The target, a competence protein from Bacillaceae: MKKECILNKYIANERTMTIMPMEAIEYGTVVKEVDRTVYVKETPFDIIKENLLIGGSDFDGRRRSITYKLGMQKRLPMPINPPRNIYAFPTHAPRQFHCQWIFTEHIDHIHPVKHNKKFKSAIIFKNGEKIFTEVSPYILETQIIKSWRVRKSMEDRKDIRQ

The starting binder, a 125-residue nanobody (VHH): DVQLVESGGGLVQPGGSLRLSCAASGFTFSDYSMGWFRQAPGKEREFIGAIWRVLNETYYAVSEKGRFTISRDNSKNTLYLQMNSLRPEDTAVYYCAATDKISIRLSGLKLYDYWGQGTLVTVSS

The two are predicted to dock like this:
Amino acid sequence: MKKECILNKYIANERTMTIMPMEAIEYGTVVKEVDRTVYVKETPFDIIKENLLIGGSDFDGRRRSITYKLGMQKRLPMPINPPRNIYAFPTHAPRQFHCQWIFTEHIDHIHPVKHNKKFKSAIIFKNGEKIFTEVSPYILETQIIKSWRVRKSMEDRKDIRQ
Amino acid sequence: DVQLVESGGGLVQPGGSLRLSCAASGFTFSDYSMGWFRQAPGKEREFIGAIWRVLNETYYAVSEKGRFTISRDNSKNTLYLQMNSLRPEDTAVYYCAATDKISIRLSGLKLYDYWGQGTLVTVSS
Repeated sequence: MKKECILNKYIANERTMTIMPMEAIEYGTVVKEVDRTVYVKETPFDIIKENLLIGGSDFDGRRRSITYKLGMQKRLPMPINPPRNIYAFPTHAPRQFHCQWIFTEHIDHIHPVKHNKKFKSAIIFKNGEKIFTEVSPYILETQIIKSWRVRKSMEDRKDIRQ
Repeated sequence: DVQLVESGGGLVQPGGSLRLSCAASGFTFSDYSMGWFRQAPGKEREFIGAIWRVLNETYYAVSEKGRFTISRDNSKNTLYLQMNSLRPEDTAVYYCAATDKISIRLSGLKLYDYWGQGTLVTVSS
């Protein structure tokens, strides 16, 4: 069984697969890592904002830069830690309670969920675990493509300096 | 019942250009992301590039940057590969492939369920 752990703050890393809201008095967030589950007393969006600050950026600055460079407006993928190849996209507007953050490097595939009133998609990670989400496969594929474009723009900046 | 048929291969001189086509039938073309691969004699099949079914976004192997252009025409159920500045090392059988799976990277051979029979491109003086 995977090891469980409770934290006040969370630093995203190469094992981070998803950061999701949790309705519990003690926790705002459940994080799934490849080999453990972490419960965090902050909300998913607070975790994302703090991780960007640790990396030397802020959410609004990163959002404006991505919009300017790539023309994206909504559900913007975030370069959490580009040197470590850590990128995530939100399933909804980041301030919405039910917004989940999906770390793209860990995605294996996505398929539709039929005949369910709440969930429209399943996300399958490379380690075989899955999560369900309310957004359509089309929205998820769009987010995957947008995430690739964000990553590409960060790599092209390196090429300019070289 | 699914078919992918490549065409447009042939003999071309170094520095020349060639446009390959991949005609698709037996599935809803717009629901599939499409890729181009090639295989030189005695070598493994190599990813060239792909085009997503969403946003018409393209993704290329680093080695082919700038010389090749992938496009698709959903009204004609056809995928294209425009190859410019051809070199002898581009000599290979070129394959198109199709997938309806959603993945962050389209370069994996196992992602694709349907493959064409290939078209030979020979770059020689």

The site comprised two stretches of the target. One ran from helical T104 through I107 in a loop to a short strand, D108 to I110. The other was a helical face from P137 to R149, mixing nonpolar and aromatic side chains with polar and charged ones. Numbering is sequential along each chain and follows no antibody scheme. All structures and binding changes here were predicted by computation, not observed in an experiment.

In round 1, when I104→V was introduced into the binder's CDR3, the complex was predicted to be tighter. The starting nanobody could not be placed reliably on the target, so there were no old contacts to compare. V104 settled against target I107 and I144, where the two stretches of the site met, and the shorter side chain may simply have fitted there more easily. This design became the current lead.

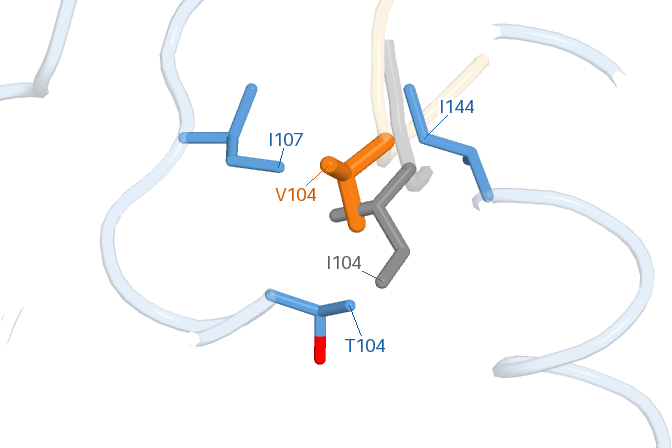
I104→V near target T104, I107 and I144, with the old side chain gray, the new one orange and target residues blue. The close-ups each come from a single predicted structure, whose polar contacts are dashed; the text counts only contacts that most of the models share.

After I102→V in round 2, the binder showed a loss in predicted affinity relative to the current lead. I102, also in CDR3, had hydrogen-bonded backbone to backbone with target I110 while packing against I110, P137 and E141. With valine, no dependable binding mode emerged, suggesting that the missing carbon had helped seat the loop. Isoleucine stayed.

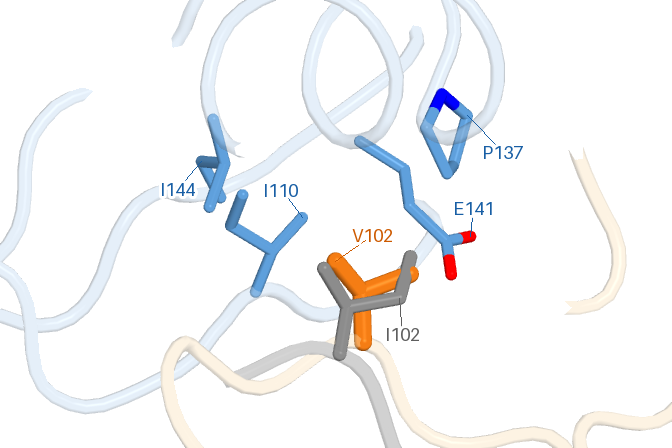
I102→V beside target I110, P137, E141 and I144.

In round 3, L55→Y in CDR2 left modelled binding essentially unchanged. Leucine had rested on target I145, and tyrosine kept that contact while also reaching T142. The wider footprint brought no evident benefit, and the swap was not kept.

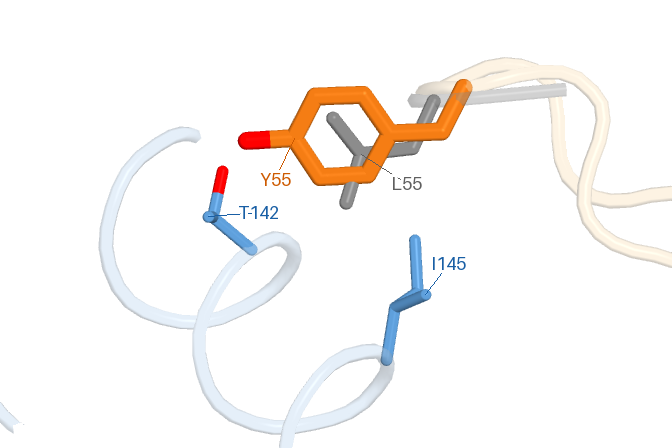
L55→Y with target T142 and I145.

Round 4's R53→Y, in CDR2, left the nanobody a far weaker binder in the prediction. R53 had lain against target E141 and formed a salt bridge with it, whereas the tyrosine variant found no convincing position. A neutral ring cannot pair with a carboxylate as arginine does, which probably accounted for the loss. R53 was retained.

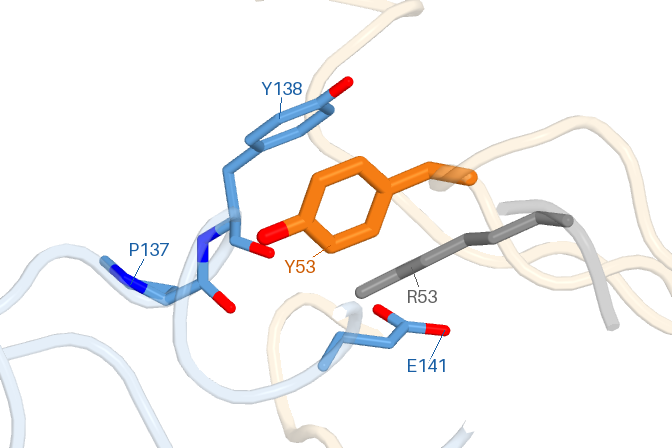
R53→Y facing target P137, Y138 and E141.

In round 5, D31→E was expected to leave the binder holding the target about as tightly. Neither acid made a persistent target contact from this CDR1 position, so the added methylene apparently had nothing to act on. The current lead kept D31.

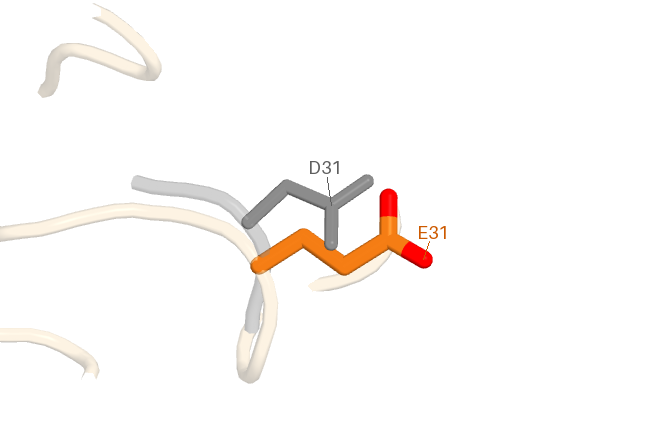
D31→E, with no target residue near enough to be drawn.

When round 6 introduced I102→L, the computed complex was far weaker. Isoleucine had fitted against target I110, P137 and E141, but the leucine variant could not be positioned with confidence. The two side chains are isomers, so hydrophobic bulk alone was evidently insufficient. Isoleucine branches at the beta carbon, a shape that favors extended backbone and may have supported the main-chain pairing with I110. The swap was dropped.

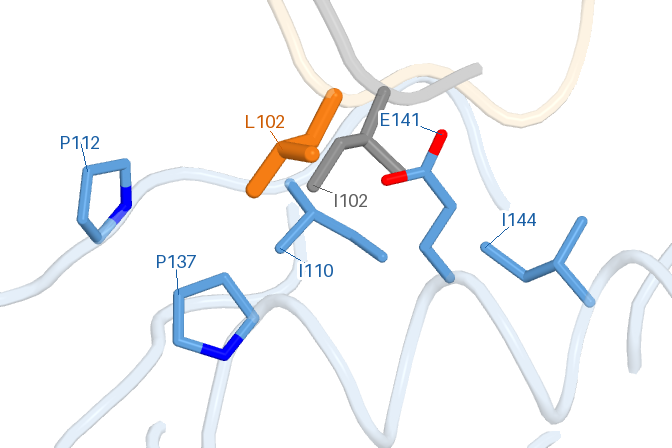
I102→L among target I110, P112, P137, E141 and I144.

After V104→T in round 7, the binder showed a gain in predicted affinity over the current lead. Threonine has nearly the shape of valine, and it preserved the packing on target I107 and I144 while adding a hydrogen bond to the backbone of I107. A small hydroxyl-bearing residue plausibly suited a spot where main chain lay beside nonpolar side chains. The swap was carried forward.

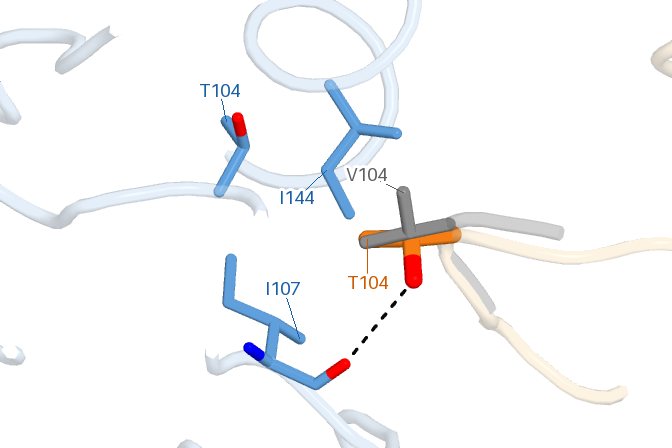
The binder's V104→T beside the target's own T104, I107 and I144.

In round 8, W52→R in CDR2 greatly strengthened predicted binding. Tryptophan had spread over target E141, I145 and W148. Arginine still packed on E141 and I145 and also formed a salt bridge to E141, the acid already engaged by binder R53. Position 52 lost its contact with W148, as did binder E57, so the new charge pairing seemed to be worth more than that packing. This variant became the current lead.

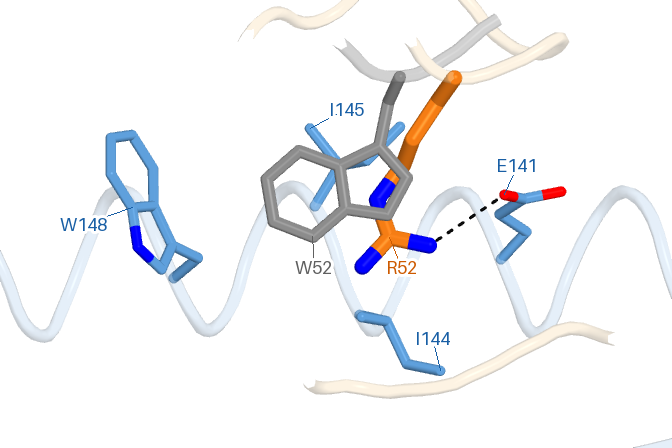
W52→R against target E141, I144, I145 and W148.

Round 9's S103→L left the nanobody an about equally good binder by prediction. This CDR3 serine had hydrogen-bonded to the backbone of target D108, and leucine gave that up to lean on neighboring H109. A polar contact was exchanged for a packing contact, perhaps of similar value. Serine remained.

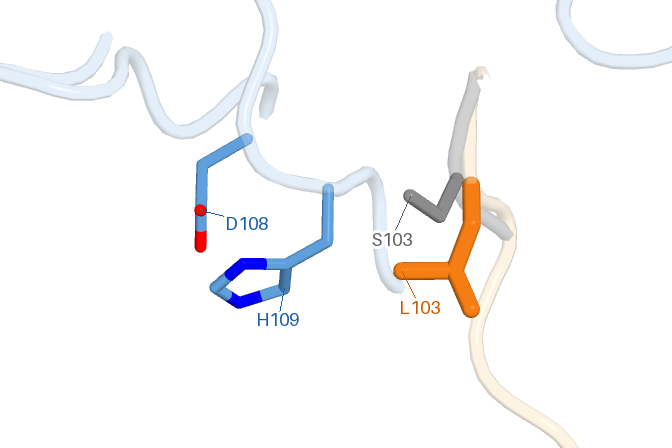
S103→L alongside target D108 and H109.

In round 10, I102→V, now on the lead carrying R52 and T104, was expected to leave the binder holding the target less tightly. This time valine could be placed, and it kept the backbone bond to target I110 and the packing on I110, P137 and E141. The differences lay elsewhere. Binder R52 and T104 picked up target W148 and binder R53 reached Y138, while binder V54 left I145, S103 lost its bond to D108, and binder T104 left I144. The smaller side chain may have let the interface settle less favorably. The swap was again rejected.

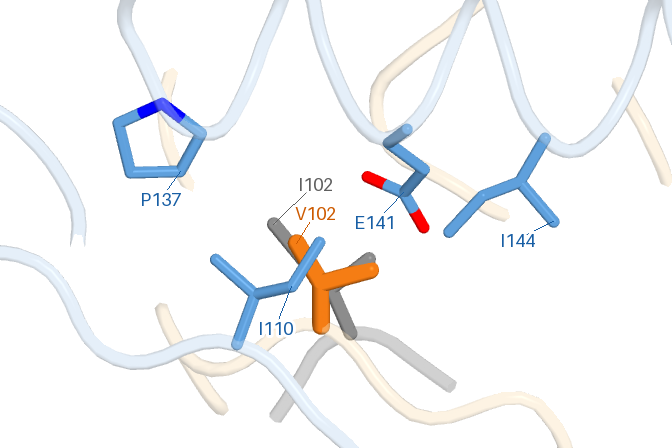
I102→V with target I110, P137, E141 and I144.

When L55→F was introduced in round 11, the modelled complex was far weaker. Phenylalanine extended leucine's contact with target I145 to T142 and K146. Binder R52 and T104 also gained target W148, and binder D100 gained P112. Against that, the binder lost the packing of Y59 on W148, the bond from S103 to D108 and the packing of its T104 on I107. Those losses may have outweighed the gains, although ring size alone could not be blamed, since tyrosine had been tolerated on an earlier lead. Leucine stayed.

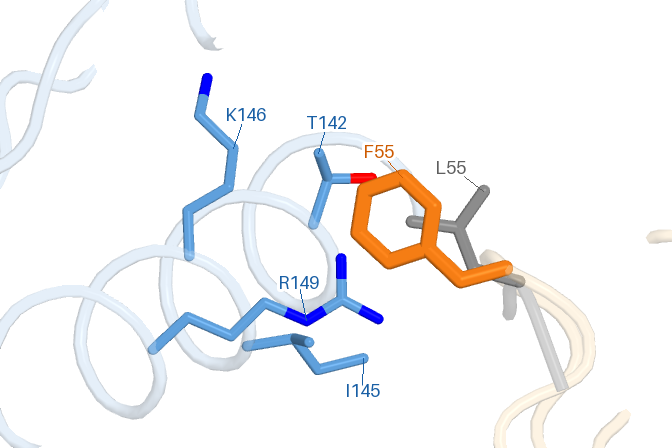
L55→F near target T142, I145, K146 and R149.

After G108→R in round 12, the binder showed rough parity in computed affinity with the current lead. The CDR3 glycine had made no lasting target contact. Arginine formed a salt bridge with target D108 and a hydrogen bond to its backbone, and binder K101 came to rest on H109. The contacts did not explain why these additions brought no gain, and the swap was not adopted.

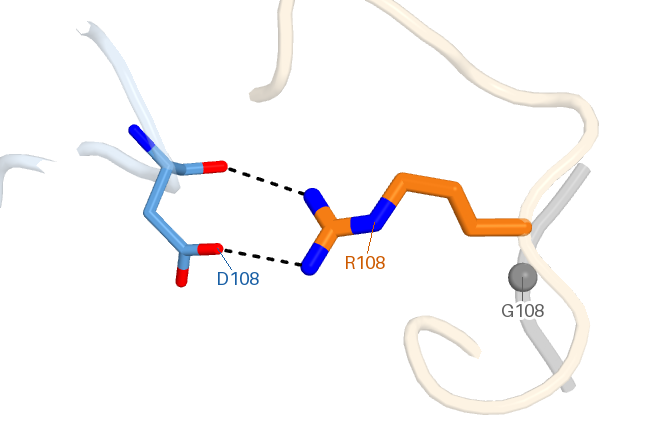
The binder's G108→R next to target D108.

In round 13, the binder reversion T104→V left predicted binding about the same. Both residues packed on target I107 and I144, and with valine, binder R105 came near the like-charged target R151. Threonine's hydrogen bond from round 7 was no longer seen in the current lead, which may be why removing the hydroxyl now mattered little. Threonine was kept.

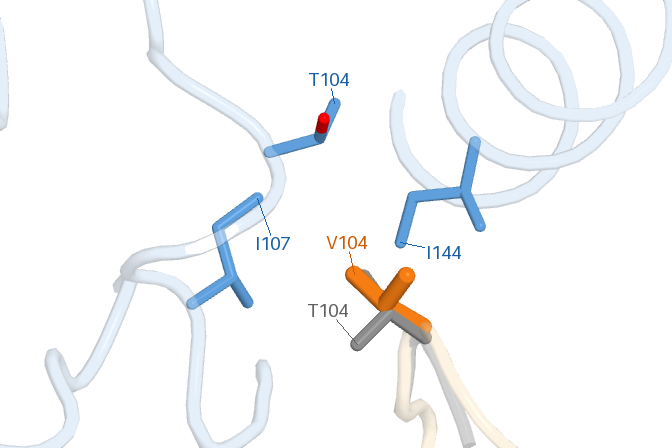
The binder's T104→V with target T104, I107 and I144.

Round 14's R53→G left the nanobody a far weaker binder in the model. The salt bridge to target E141 vanished, glycine made no stable contact in its place, and the binder shifted. Its V54 came away from target E141 and I145 and its E57 from I145, while its L55 moved onto Y138 and E141 and its K101 onto H109. R53 thus appeared to help hold CDR2 in register along the helix. The current lead stood.

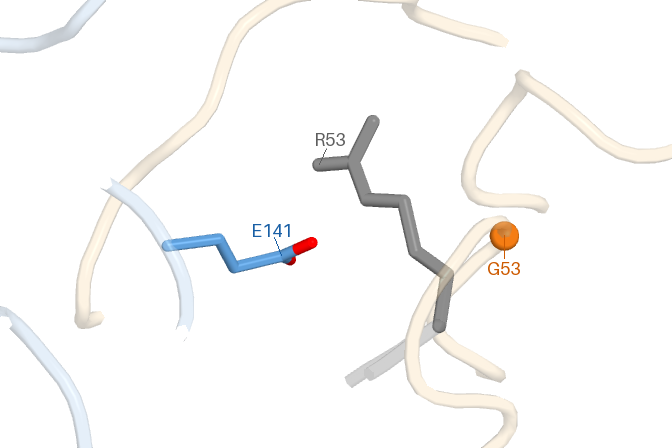
R53→G opposite target E141.

In round 15, R53→F was expected to leave the binder holding the target far less tightly. Phenylalanine had no charge with which to replace the salt bridge to target E141, and the variant had no reliable placement. With tyrosine, glycine and phenylalanine all faring badly despite their different sizes, the lost ion pair was the likeliest common cause. Arginine remained.

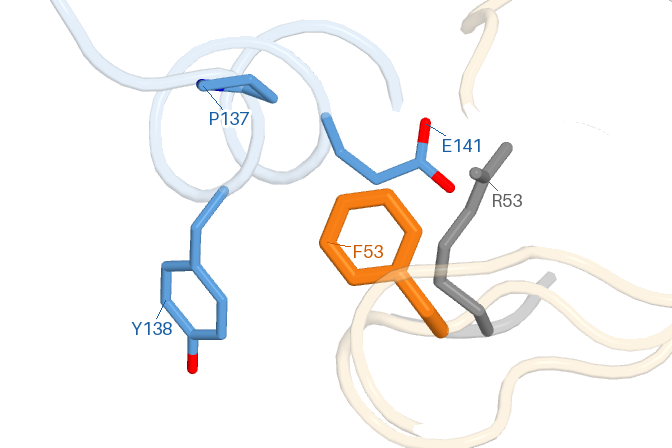
R53→F by target P137, Y138 and E141.

When round 16 introduced R52→K, the predicted complex was far weaker. Arginine had packed on target E141 and I145 and paired with the E141 carboxylate, while the lysine variant gave no trustworthy arrangement. Positive charge alone was apparently not enough. Arginine's longer reach and flat guanidinium group may have been needed to meet the acid while lying against the helix. The swap was discarded.

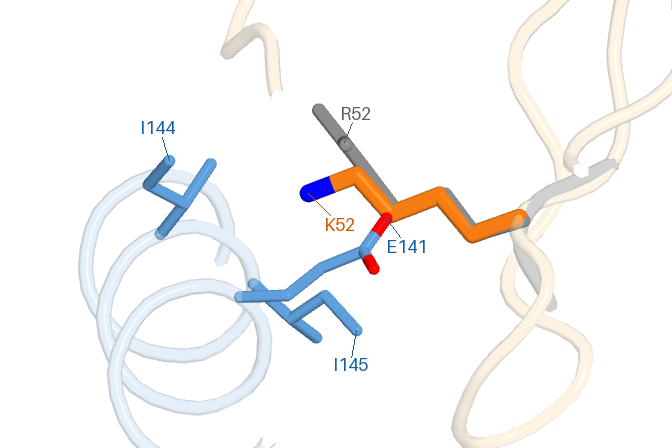
R52→K laid onto the earlier design's pose, with target E141, I144 and I145.

After R52→M in round 17, the binder showed a large loss in computed affinity relative to the current lead. Methionine maintained the packing on target E141 and I145 and added W148, but could not form the salt bridge. These were the contacts tryptophan had once made, supporting the inference that packing here could not substitute for arginine's pairing with E141. R52 was retained.

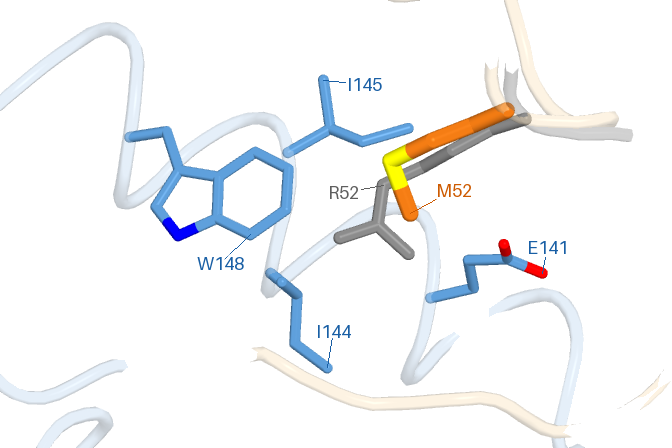
R52→M against target E141, I144, I145 and W148.

The best design overall was the one reached in round 8, differing from the start by W52→R + I104→T, the latter by way of valine. It was predicted to bind far better than the starting nanobody, although confidence in its modelled interface was only moderate.

Its sequence: DVQLVESGGGLVQPGGSLRLSCAASGFTFSDYSMGWFRQAPGKEREFIGAIRRVLNETYYAVSEKGRFTISRDNSKNTLYLQMNSLRPEDTAVYYCAATDKISTRLSGLKLYDYWGQGTLVTVSS

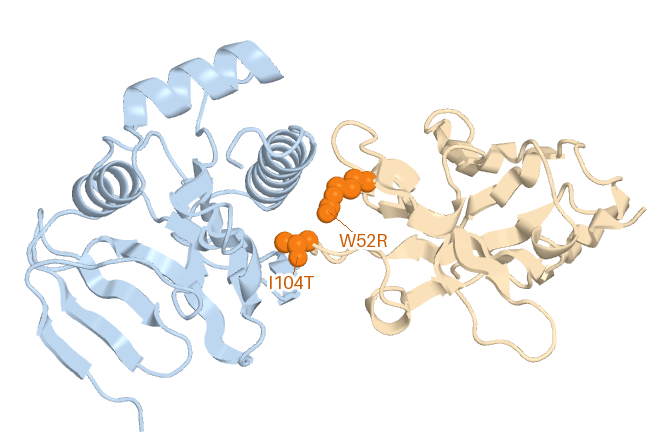
The whole final complex, with the target pale blue, the binder pale orange and the side chains that differ from the start as orange spheres.

Taken together, the predictions favored a binder that met the target's helical face with CDR2 and its short strand with CDR3. In CDR2, they called for arginine at both 52 and 53, each salt-bridged to target E141. Around that pair, binder V54 and L55 covered target I145, binder E57 paired with R149, and binder Y59 lay on W148, though 54, 57 and 59 were never varied. In CDR3, they favored isoleucine at 102, with its backbone bonded to target I110, and a small beta-branched residue at 104 against target I107 and I144. Threonine and valine served about equally there once R52 was present.

The predictions argued against replacing either arginine, even with lysine at 52, and against valine or leucine at 102, isoleucine at 104 and phenylalanine at 55. The swaps tried at binder positions 31, 103 and 108 were tolerated but gained nothing. On this target, the models rewarded well-placed arginines and closely fitting CDR3 side chains more than a broader spread of contacts.